Design review of a minibinder against a Burkholderiaceae DUF6966 domain-containing protein

The site on this DUF6966 domain-containing protein posed a problem of mixed chemistry. The target's acidic Asp72, Glu92 and Asp95 and basic Arg84 and Arg98 shared a surface with its nonpolar or aromatic Ala74, Tyr85, Leu87 and Met96. A binder had to cover the greasy groups while leaving the charged ones access to a partner or to water. All structures and binding outcomes here were predicted, and none was measured.

Target sequence: MNKLTALDQLIEALEKLVALLVLDPGCQWTRKFKSDLVWARQLRAGPVAARGLADLSSSIRHVYGGMGSFNDYAPAAYESTTGRYTLIPGTEDFDMVRSEVFDLALTLIATEP

Starting binder, 63 residues: SALEELRRALERGRGDPPPVAMIRIELRIARRNGEVTDEEYEELSREVVRVLEEAREAARRAR

The predicted pose of the binder on its target:
């Protein structure tokens, strides 16, 4: 995949991710991904250099780790009528979008086939 | 049990990324609700991640 195309797709994926994360007011990752989205847009608007893409990719991938990381997060809210935490309505695609962002971040630094 | 239901759902969804991705979310929520122990959560989380990566890799190769 062309790296400019990957950056354009990453911007779209970050937009989708932020839209999902804002549905969870307690999400600790929302500010971080909003910042990455602004950064990605700034990179796209100017000369796109490999170092800029690598730095953005590293920033995104840094939170995809083990216990306590973004990989250990789910958008859930307490439902008083059932007494249980349940998935926040409208976030059914969250894990797919989360994975898309990671894959596109990897694509930014992939060697050409 | 919630654990057994999640394990059966994982086996049904093996090779298909969307159902397995949802199981990862359901497992986290089950932990918040006290339906699985921390040890069960950690063990099944590793299995779900492995299955999901296998499914995504297979999908990438098929493209």
């Amino acid at each position: 995949m062309n790296k400019l195309t990957a950056l354009d797709q990453l911007i779209e994926a970050l937009e989708k991710l932020v839209a999902l994360l804002v549905l969870d007011p307690g999400c600790q990752w929302t500010r971080k991904f909003k910042s990455d989205l602004v950064w990605a847009r700034q990179l796209r608007a100017g000369p796109v250099a490999a170092r800029g893409l690598a730095d953005l990719s590293s920033s995104i991938r840094h939170v995809y780790g083990g216990m306590g990381s973004f990989n250990d997060y789910a958008p859930a809210a307490y439902e008083s009528t059932t007494g249980r935490y349940t998935l926040i309505p409208g976030t059914e695609d969250f894990d797919m979008v989360r994975s898309e962002v990671f894959d596109l971040a990897l694509t930014l630094i992939a060697t050409e086939p | 049990s919630a654990l057994e239901e999640l394990r059966r759902a994982l086996e049904r969804g093996r090779g298909d990324p969307p159902p397995v991705a949802m199981i990862r979310i359901e497992l986290r929520i089950a932990r918040r609700n006290g339906e699985v122990t921390d040890e069960e959560y950690e063990e099944l989380s590793r299995e779900v991640v492995r299955v999901l990566e296998e499914a995504r890799e297979a999908a990438r190769r098929a493209r």

The binder initially met the target mainly through helix 2, with support from the following loop and helix 3. Each trial placed mutations in the best binder so far, called the template.

Trial 1. Given p.Arg24Trp/p.Leu52Arg, predicted binding dropped. Binder Arg24 had formed a salt bridge with target Asp95, which binder Leu52 only grazed. Tryptophan could not replace that charge pairing, a plausible cost, but the variant had no reliable placement from which to judge either mutation. The template was kept.

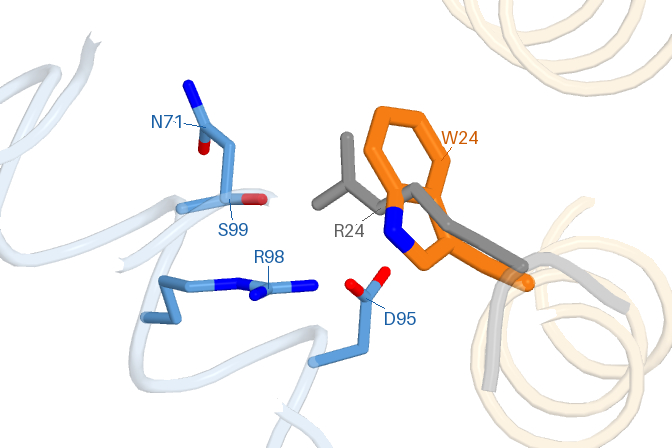
The p.Arg24Trp site with target Asn71, Asp95, Arg98 and Ser99, showing the old side chain in gray, the new one in orange and target residues in blue. Each close-up shows one of several predicted models, with close polar atoms joined by dashes; the text goes by what most predictions agree on, which may be fewer bonds.

Trial 2. When p.Pro18Glu/p.Asn33Val/p.Glu35Leu/p.Arg56Gln was modeled, the complex was destabilized. In the template, Asn33 hydrogen-bonded to the backbone of target Tyr85, Glu35 paired with target Arg84, and Arg56 bonded to target Ser99; Pro18 had no lasting contact. Disrupting those polar links may have mattered, but the variant's position was uncertain, and it was set aside.

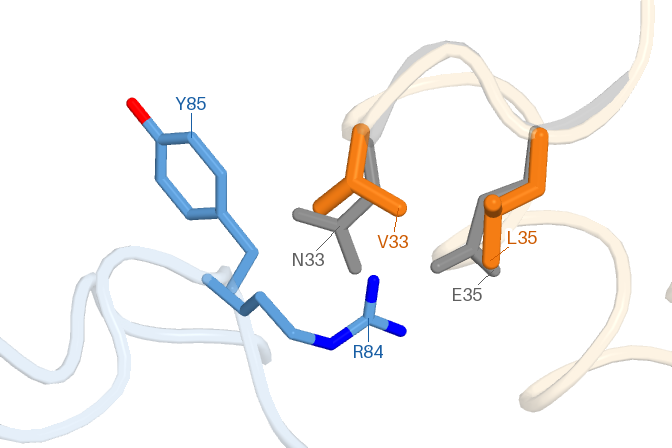
Mutations p.Asn33Val/p.Glu35Leu laid onto the template's pose, beside target Arg84 and Tyr85.

Trial 3. A computed pass on p.Pro17Leu/p.Pro19Ser suggested a large gain in binding. Neither helix 2 proline had engaged the target consistently. Binder Leu17 now brushed target Met96 and binder Ala21 gained packing against it, while Ser19 found no regular partner. Because proline lacks a backbone amide hydrogen and restricts local geometry, a better-seated helix may explain more than these modest contacts did. Both mutations entered the template.

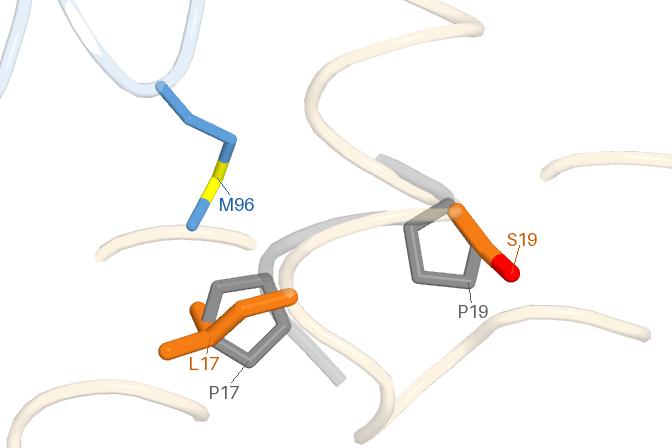
Mutations p.Pro17Leu/p.Pro19Ser with target Met96.

Trial 4. Introducing p.Ala21Asn was predicted to lower binding sharply. Binder Ala21, on helix 2, had nestled against target Asp95 and Met96, and the variant could not be placed with confidence. The spot probably lacked room for a larger, polar side chain. Alanine stayed.

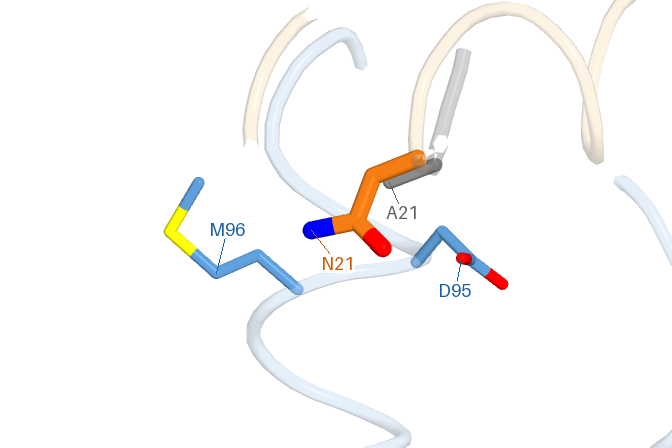
The p.Ala21Asn site with target Asp95 and Met96.

Trial 5. When p.Arg28Phe/p.Arg56Asn was introduced, the modeled complex was weaker. On binder helix 2, Phe28 lay against target Asp72, Tyr73 and Ala74 but lacked arginine's hydrogen bond to the target Asn71 backbone. On helix 3, Asn56 lost the bond to target Ser99. The lost bonds may have outweighed the ring's packing, and neither mutation was retained.

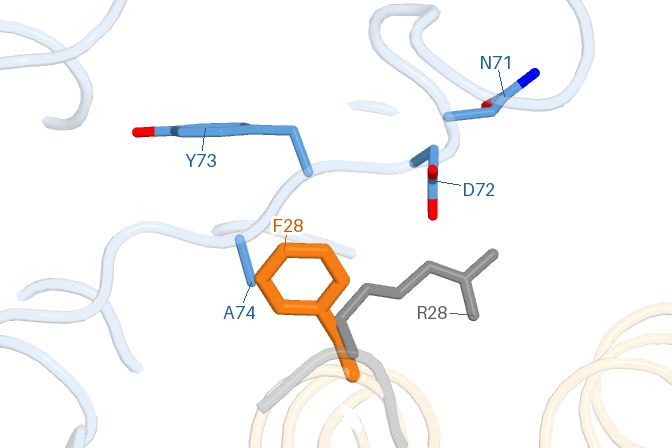
The p.Arg28Phe site with target Asn71, Asp72, Tyr73 and Ala74.

Trial 6. Given p.Gly13Phe/p.Ile25Thr/p.Leu44Phe/p.Ala55Leu, predicted binding rose. Only binder position 25 was at the interface, where isoleucine had packed against target Ala74, Phe94 and Asp95; threonine merely skimmed these and Leu87. Meanwhile, binder Leu17 settled onto target Met96, and binder Arg28 gained packing and a backbone hydrogen bond at target Tyr73. The helix may have reseated, although no single mutation could be credited. All four were carried forward.

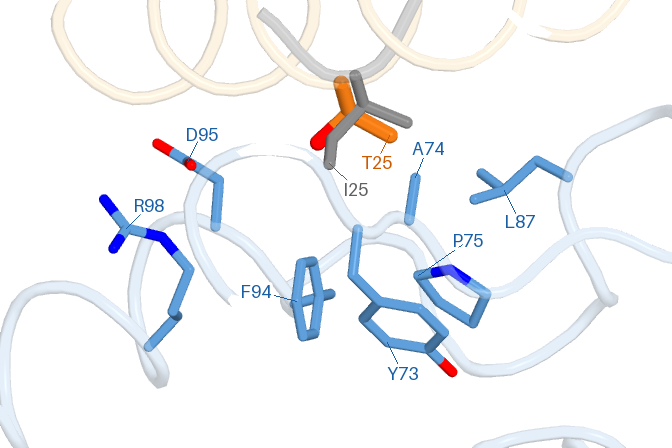
The p.Ile25Thr site with target residues including Ala74, Leu87, Phe94 and Asp95.

Trial 7. When p.Ala21Lys/p.Arg24Gln was modeled, the complex was strongly destabilized, and no dependable arrangement emerged. Lysine probably crowded the alanine's seat against target Asp95 and Met96, consistent with trial 4, while glutamine removed a charge that had paired with Asp95. The template stood.

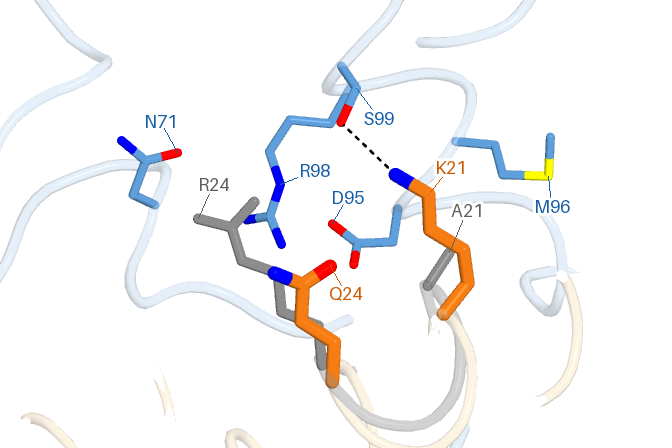
Mutations p.Ala21Lys/p.Arg24Gln with target residues including Asp95, Met96 and Arg98.

Trial 8. A computed pass on p.Arg32Leu/p.Tyr41Asn suggested poorer binding. Binder Leu32 preserved arginine's packing against target Tyr85, but Asn41 on helix 3 lost tyrosine's hydrogen bond and packing with target Asp72. Binder Arg28 also exchanged its links to target Tyr73 and Asp95 for a salt bridge with Asp72. The shorter reach at position 41 was a plausible cause, and both mutations were dropped.

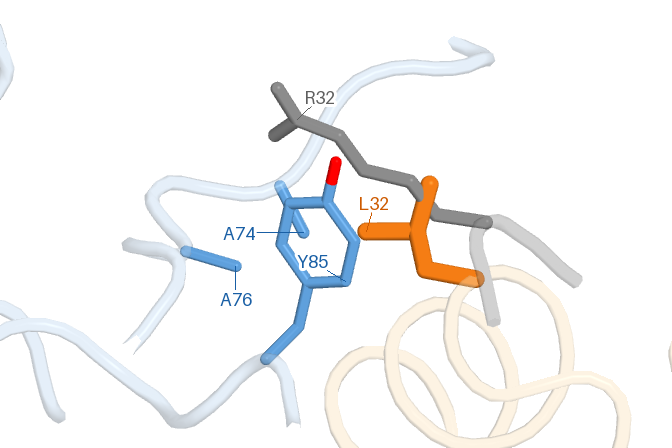
The p.Arg32Leu site with target Ala74, Ala76 and Tyr85.

Trial 9. Introducing p.Arg24Ser was predicted to lower binding. Serine offered target Asp95 a hydrogen bond in place of arginine's salt bridge and packing. Binder Arg56 picked up a salt bridge to that aspartate, but binder Arg28 lost its own. A long cation at position 24 therefore appeared useful despite the like charge of nearby target Arg98, and arginine stayed.

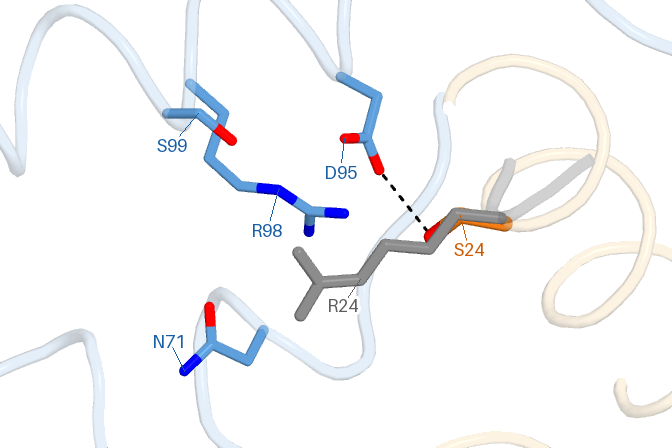
The p.Arg24Ser site with target Asn71, Asp95, Arg98 and Ser99.

Trial 10. When p.Leu17Phe/p.Glu35Val/p.Leu52Tyr/p.Arg56Phe was introduced, the modeled complex was much weaker. Binder Phe17 still met target Met96, Tyr52 hydrogen-bonded to target Ser99 and the Asp95 backbone, and Phe56 rested on target Ser99, Glu100 and Asp103. However, binder Val35 gave up the salt bridge to target Arg84, and binder Ala21 lost its packing on target Asp95. The new helix 3 contacts apparently could not offset the losses, and the template was unchanged.

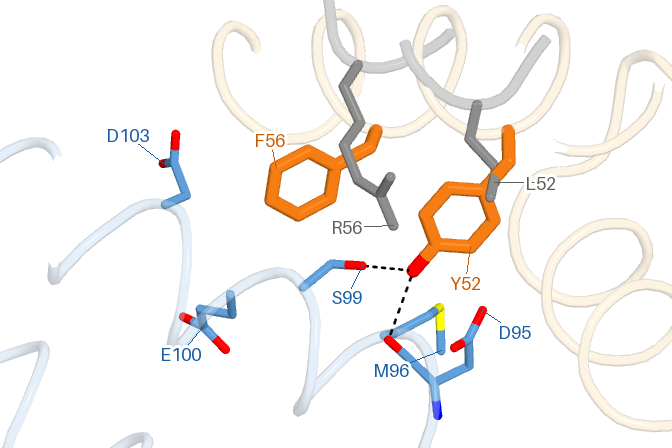
Mutations p.Leu52Tyr/p.Arg56Phe with target Asp95, Met96, Ser99, Glu100 and Asp103.

Trial 11. Given p.Arg56Gln, predicted binding dropped. The hydrogen bond from helix 3 to target Ser99 disappeared, although binder Pro18 gained packing on target Met96. Glutamine was probably too short for that bond, and it offered no charge to complement the neighboring acids. Arginine was kept.

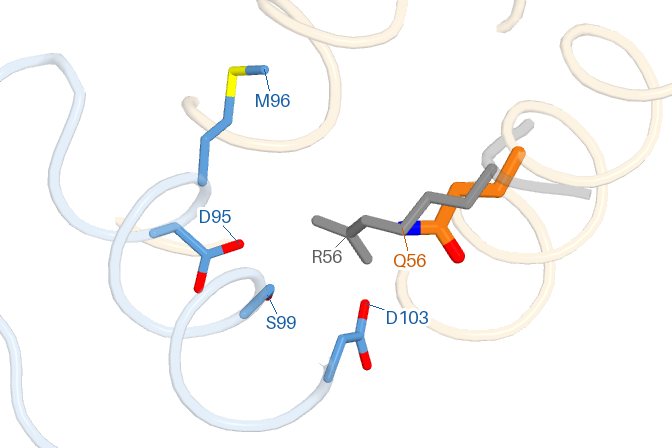
The p.Arg56Gln site with target Asp95, Met96, Ser99 and Asp103.

Trial 12. When p.Arg28Phe/p.Tyr41Phe was modeled, the complex was destabilized. Binder Phe28 packed against target Asp72 and Ala74 without arginine's polar bonds, while binder Phe41 no longer held target Asp72. The missing hydroxyl would fit trial 8, and an ill-suited ring at position 28 would fit trial 5, so the cause remained open. Neither mutation was adopted.

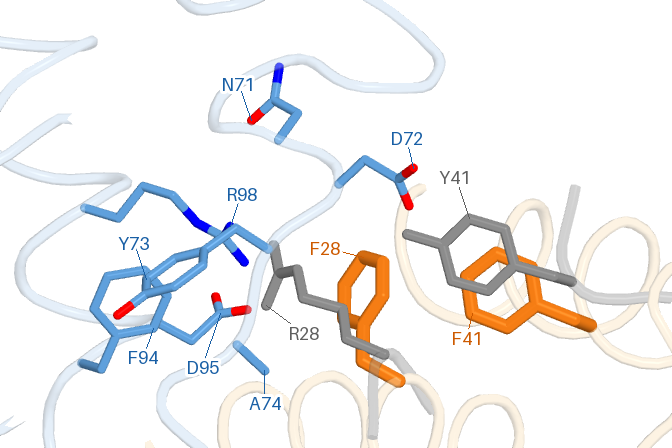
Mutations p.Arg28Phe/p.Tyr41Phe with target residues including Asn71, Asp72, Tyr73 and Ala74.

Trial 13. A computed pass on p.Met22Arg/p.Glu35Ala suggested a large loss of binding. On binder helix 2, Arg22 kept methionine's contact with target Glu92 but lost that with Leu87. In the binder loop, Ala35 could not pair with target Arg84. Either the nonpolar packing or the salt bridge could have been decisive, and the template retained both.

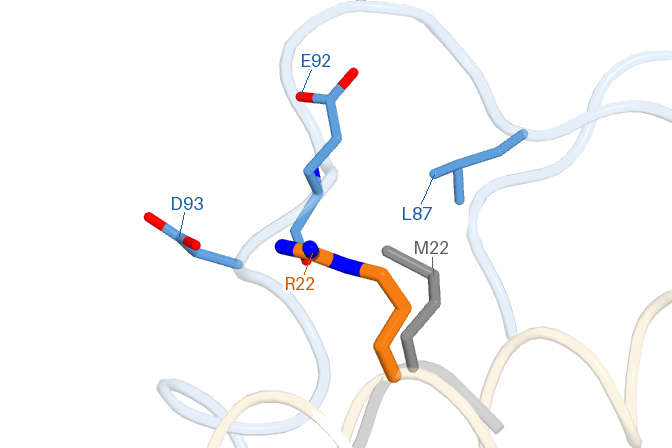
The p.Met22Arg site with target Leu87, Glu92 and Asp93.

Trial 14. Introducing p.Arg28Leu was predicted to raise binding. Leucine kept the packing against target Asp72 and Ala74 while surrendering hydrogen bonds to the target's Asn71 and Tyr73 backbone and a salt bridge to its Asp95. It also removed a positive charge near target Arg98. Less repulsion and a lower cost of shedding water may have outweighed the lost bonds. This variant became the template.

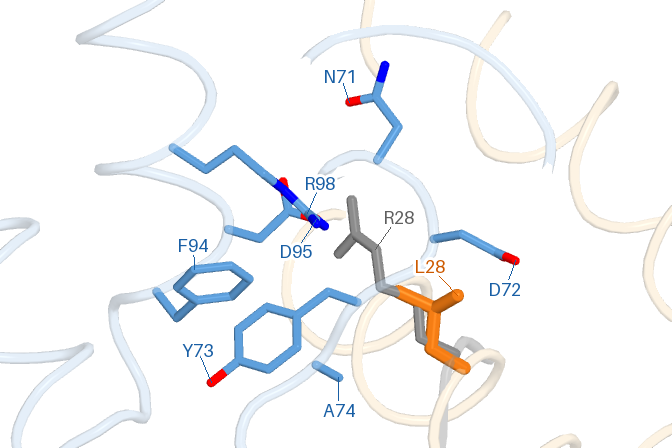
The p.Arg28Leu site with target residues including Asp72, Ala74, Asp95 and Arg98.

Trial 15. When p.Leu28Arg/p.Asn33Val was introduced, the modeled complex was much weaker and its geometry unresolved. Restoring binder Arg28 only undid the previous step, so the severity pointed to Val33. Valine's side chain could not reproduce asparagine's hydrogen bond to the target Tyr85 backbone, a likely reason. The template stood.

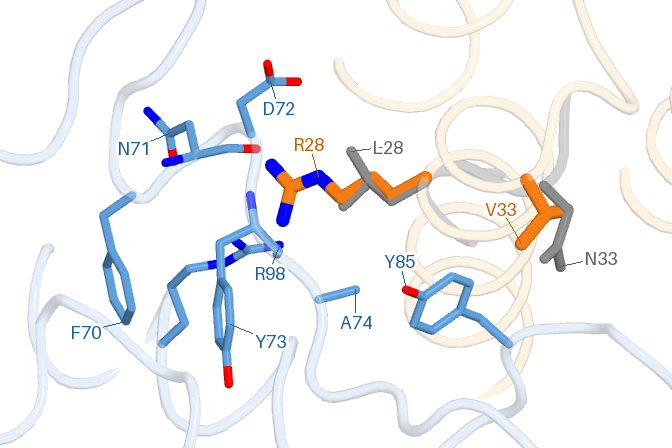
Mutations p.Leu28Arg/p.Asn33Val laid onto the template's pose, with target residues including Asp72, Ala74, Tyr85 and Arg98.

Trial 16. Given p.Arg24Gln/p.Leu28Asn/p.Arg31Ser/p.Tyr41Asn, predicted binding dropped steeply. The template's Leu28, Arg31 and Tyr41 had engaged target Asp72 through packing, a salt bridge and a hydrogen bond, respectively, while its Arg24 paired with target Asp95. Both acids probably lost support, although no trustworthy placement showed how. The mutations were discarded.

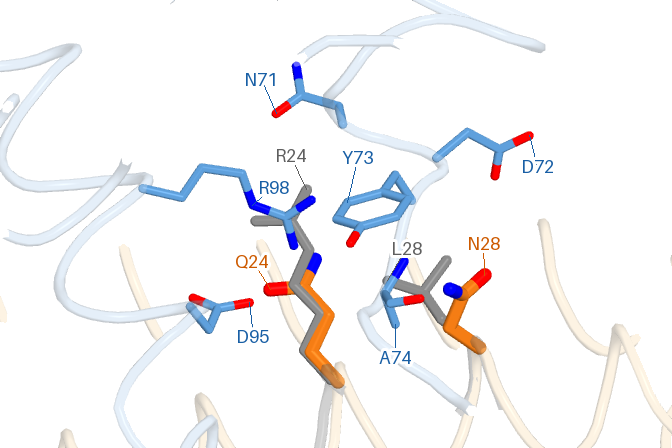
Mutations p.Arg24Gln/p.Leu28Asn laid onto the template's pose, with target residues including Asn71, Asp72, Ala74 and Asp95.

Trial 17. When p.Arg24Glu/p.Ile29Val/p.Glu35Ser/p.Glu42Ala was modeled, the complex was greatly destabilized, with no settled binding mode. Binder Glu24 would be expected to repel target Asp95, Val29 to thin the packing on the target strands around Ala76 and Tyr85, and Ser35 to forfeit the salt bridge with target Arg84. Binder Glu42 had only grazed target Met67. These effects could not be separated, and none of the mutations was kept.

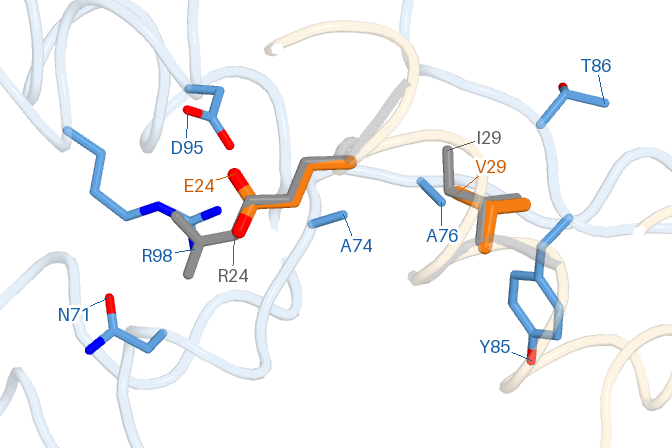
Mutations p.Arg24Glu/p.Ile29Val laid onto the template's pose, with target residues including Ala76, Tyr85, Asp95 and Arg98.

The best design was the template from trial 14, predicted to bind far better than the start and modeled with a confident interface. It carried p.Gly13Phe/p.Pro17Leu/p.Pro19Ser/p.Ile25Thr/p.Arg28Leu/p.Leu44Phe/p.Ala55Leu.

Final sequence: SALEELRRALERFRGDLPSVAMIRTELLIARRNGEVTDEEYEEFSREVVRVLEELREAARRAR

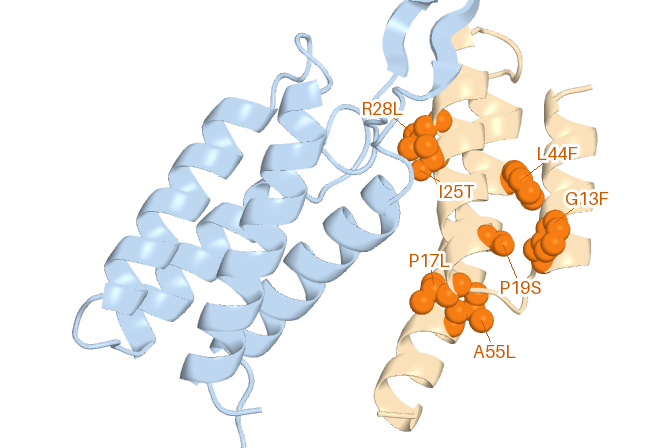
The whole final complex, with the target in pale blue, the binder in pale orange and side chains that differ from the start as orange spheres.

The predictions favored a largely nonpolar face on binder helix 2: Leu17 and a small Ala21 against target Met96, Met22 against target Leu87, an aliphatic Leu28 over target Asp72 and Ala74, and Ile29 on the target strands. Around that face, they favored polar side chains with the reach and charge to meet specific partners: Arg24 for target Asp95, Arg31 and Tyr41 for target Asp72, Asn33 for the target Tyr85 backbone, Glu35 for target Arg84, and Arg56 for target Ser99. Single mutations supported the choices at binder positions 21, 24, 28 and 56, while the others rested on combined mutations and modeled contacts.

On the binder, the predictions disfavored the proline pair early in helix 2, larger polar residues at 21, loss of arginine at 24 or 56, and valine at 33. Every variant that replaced Glu35 or Tyr41, or placed phenylalanine at 28, also fared worse, though always alongside other mutations. Extra contacts alone were a poor guide: near target Arg98, the predictions preferred simple leucine packing at binder position 28 to a more extensively bonded arginine.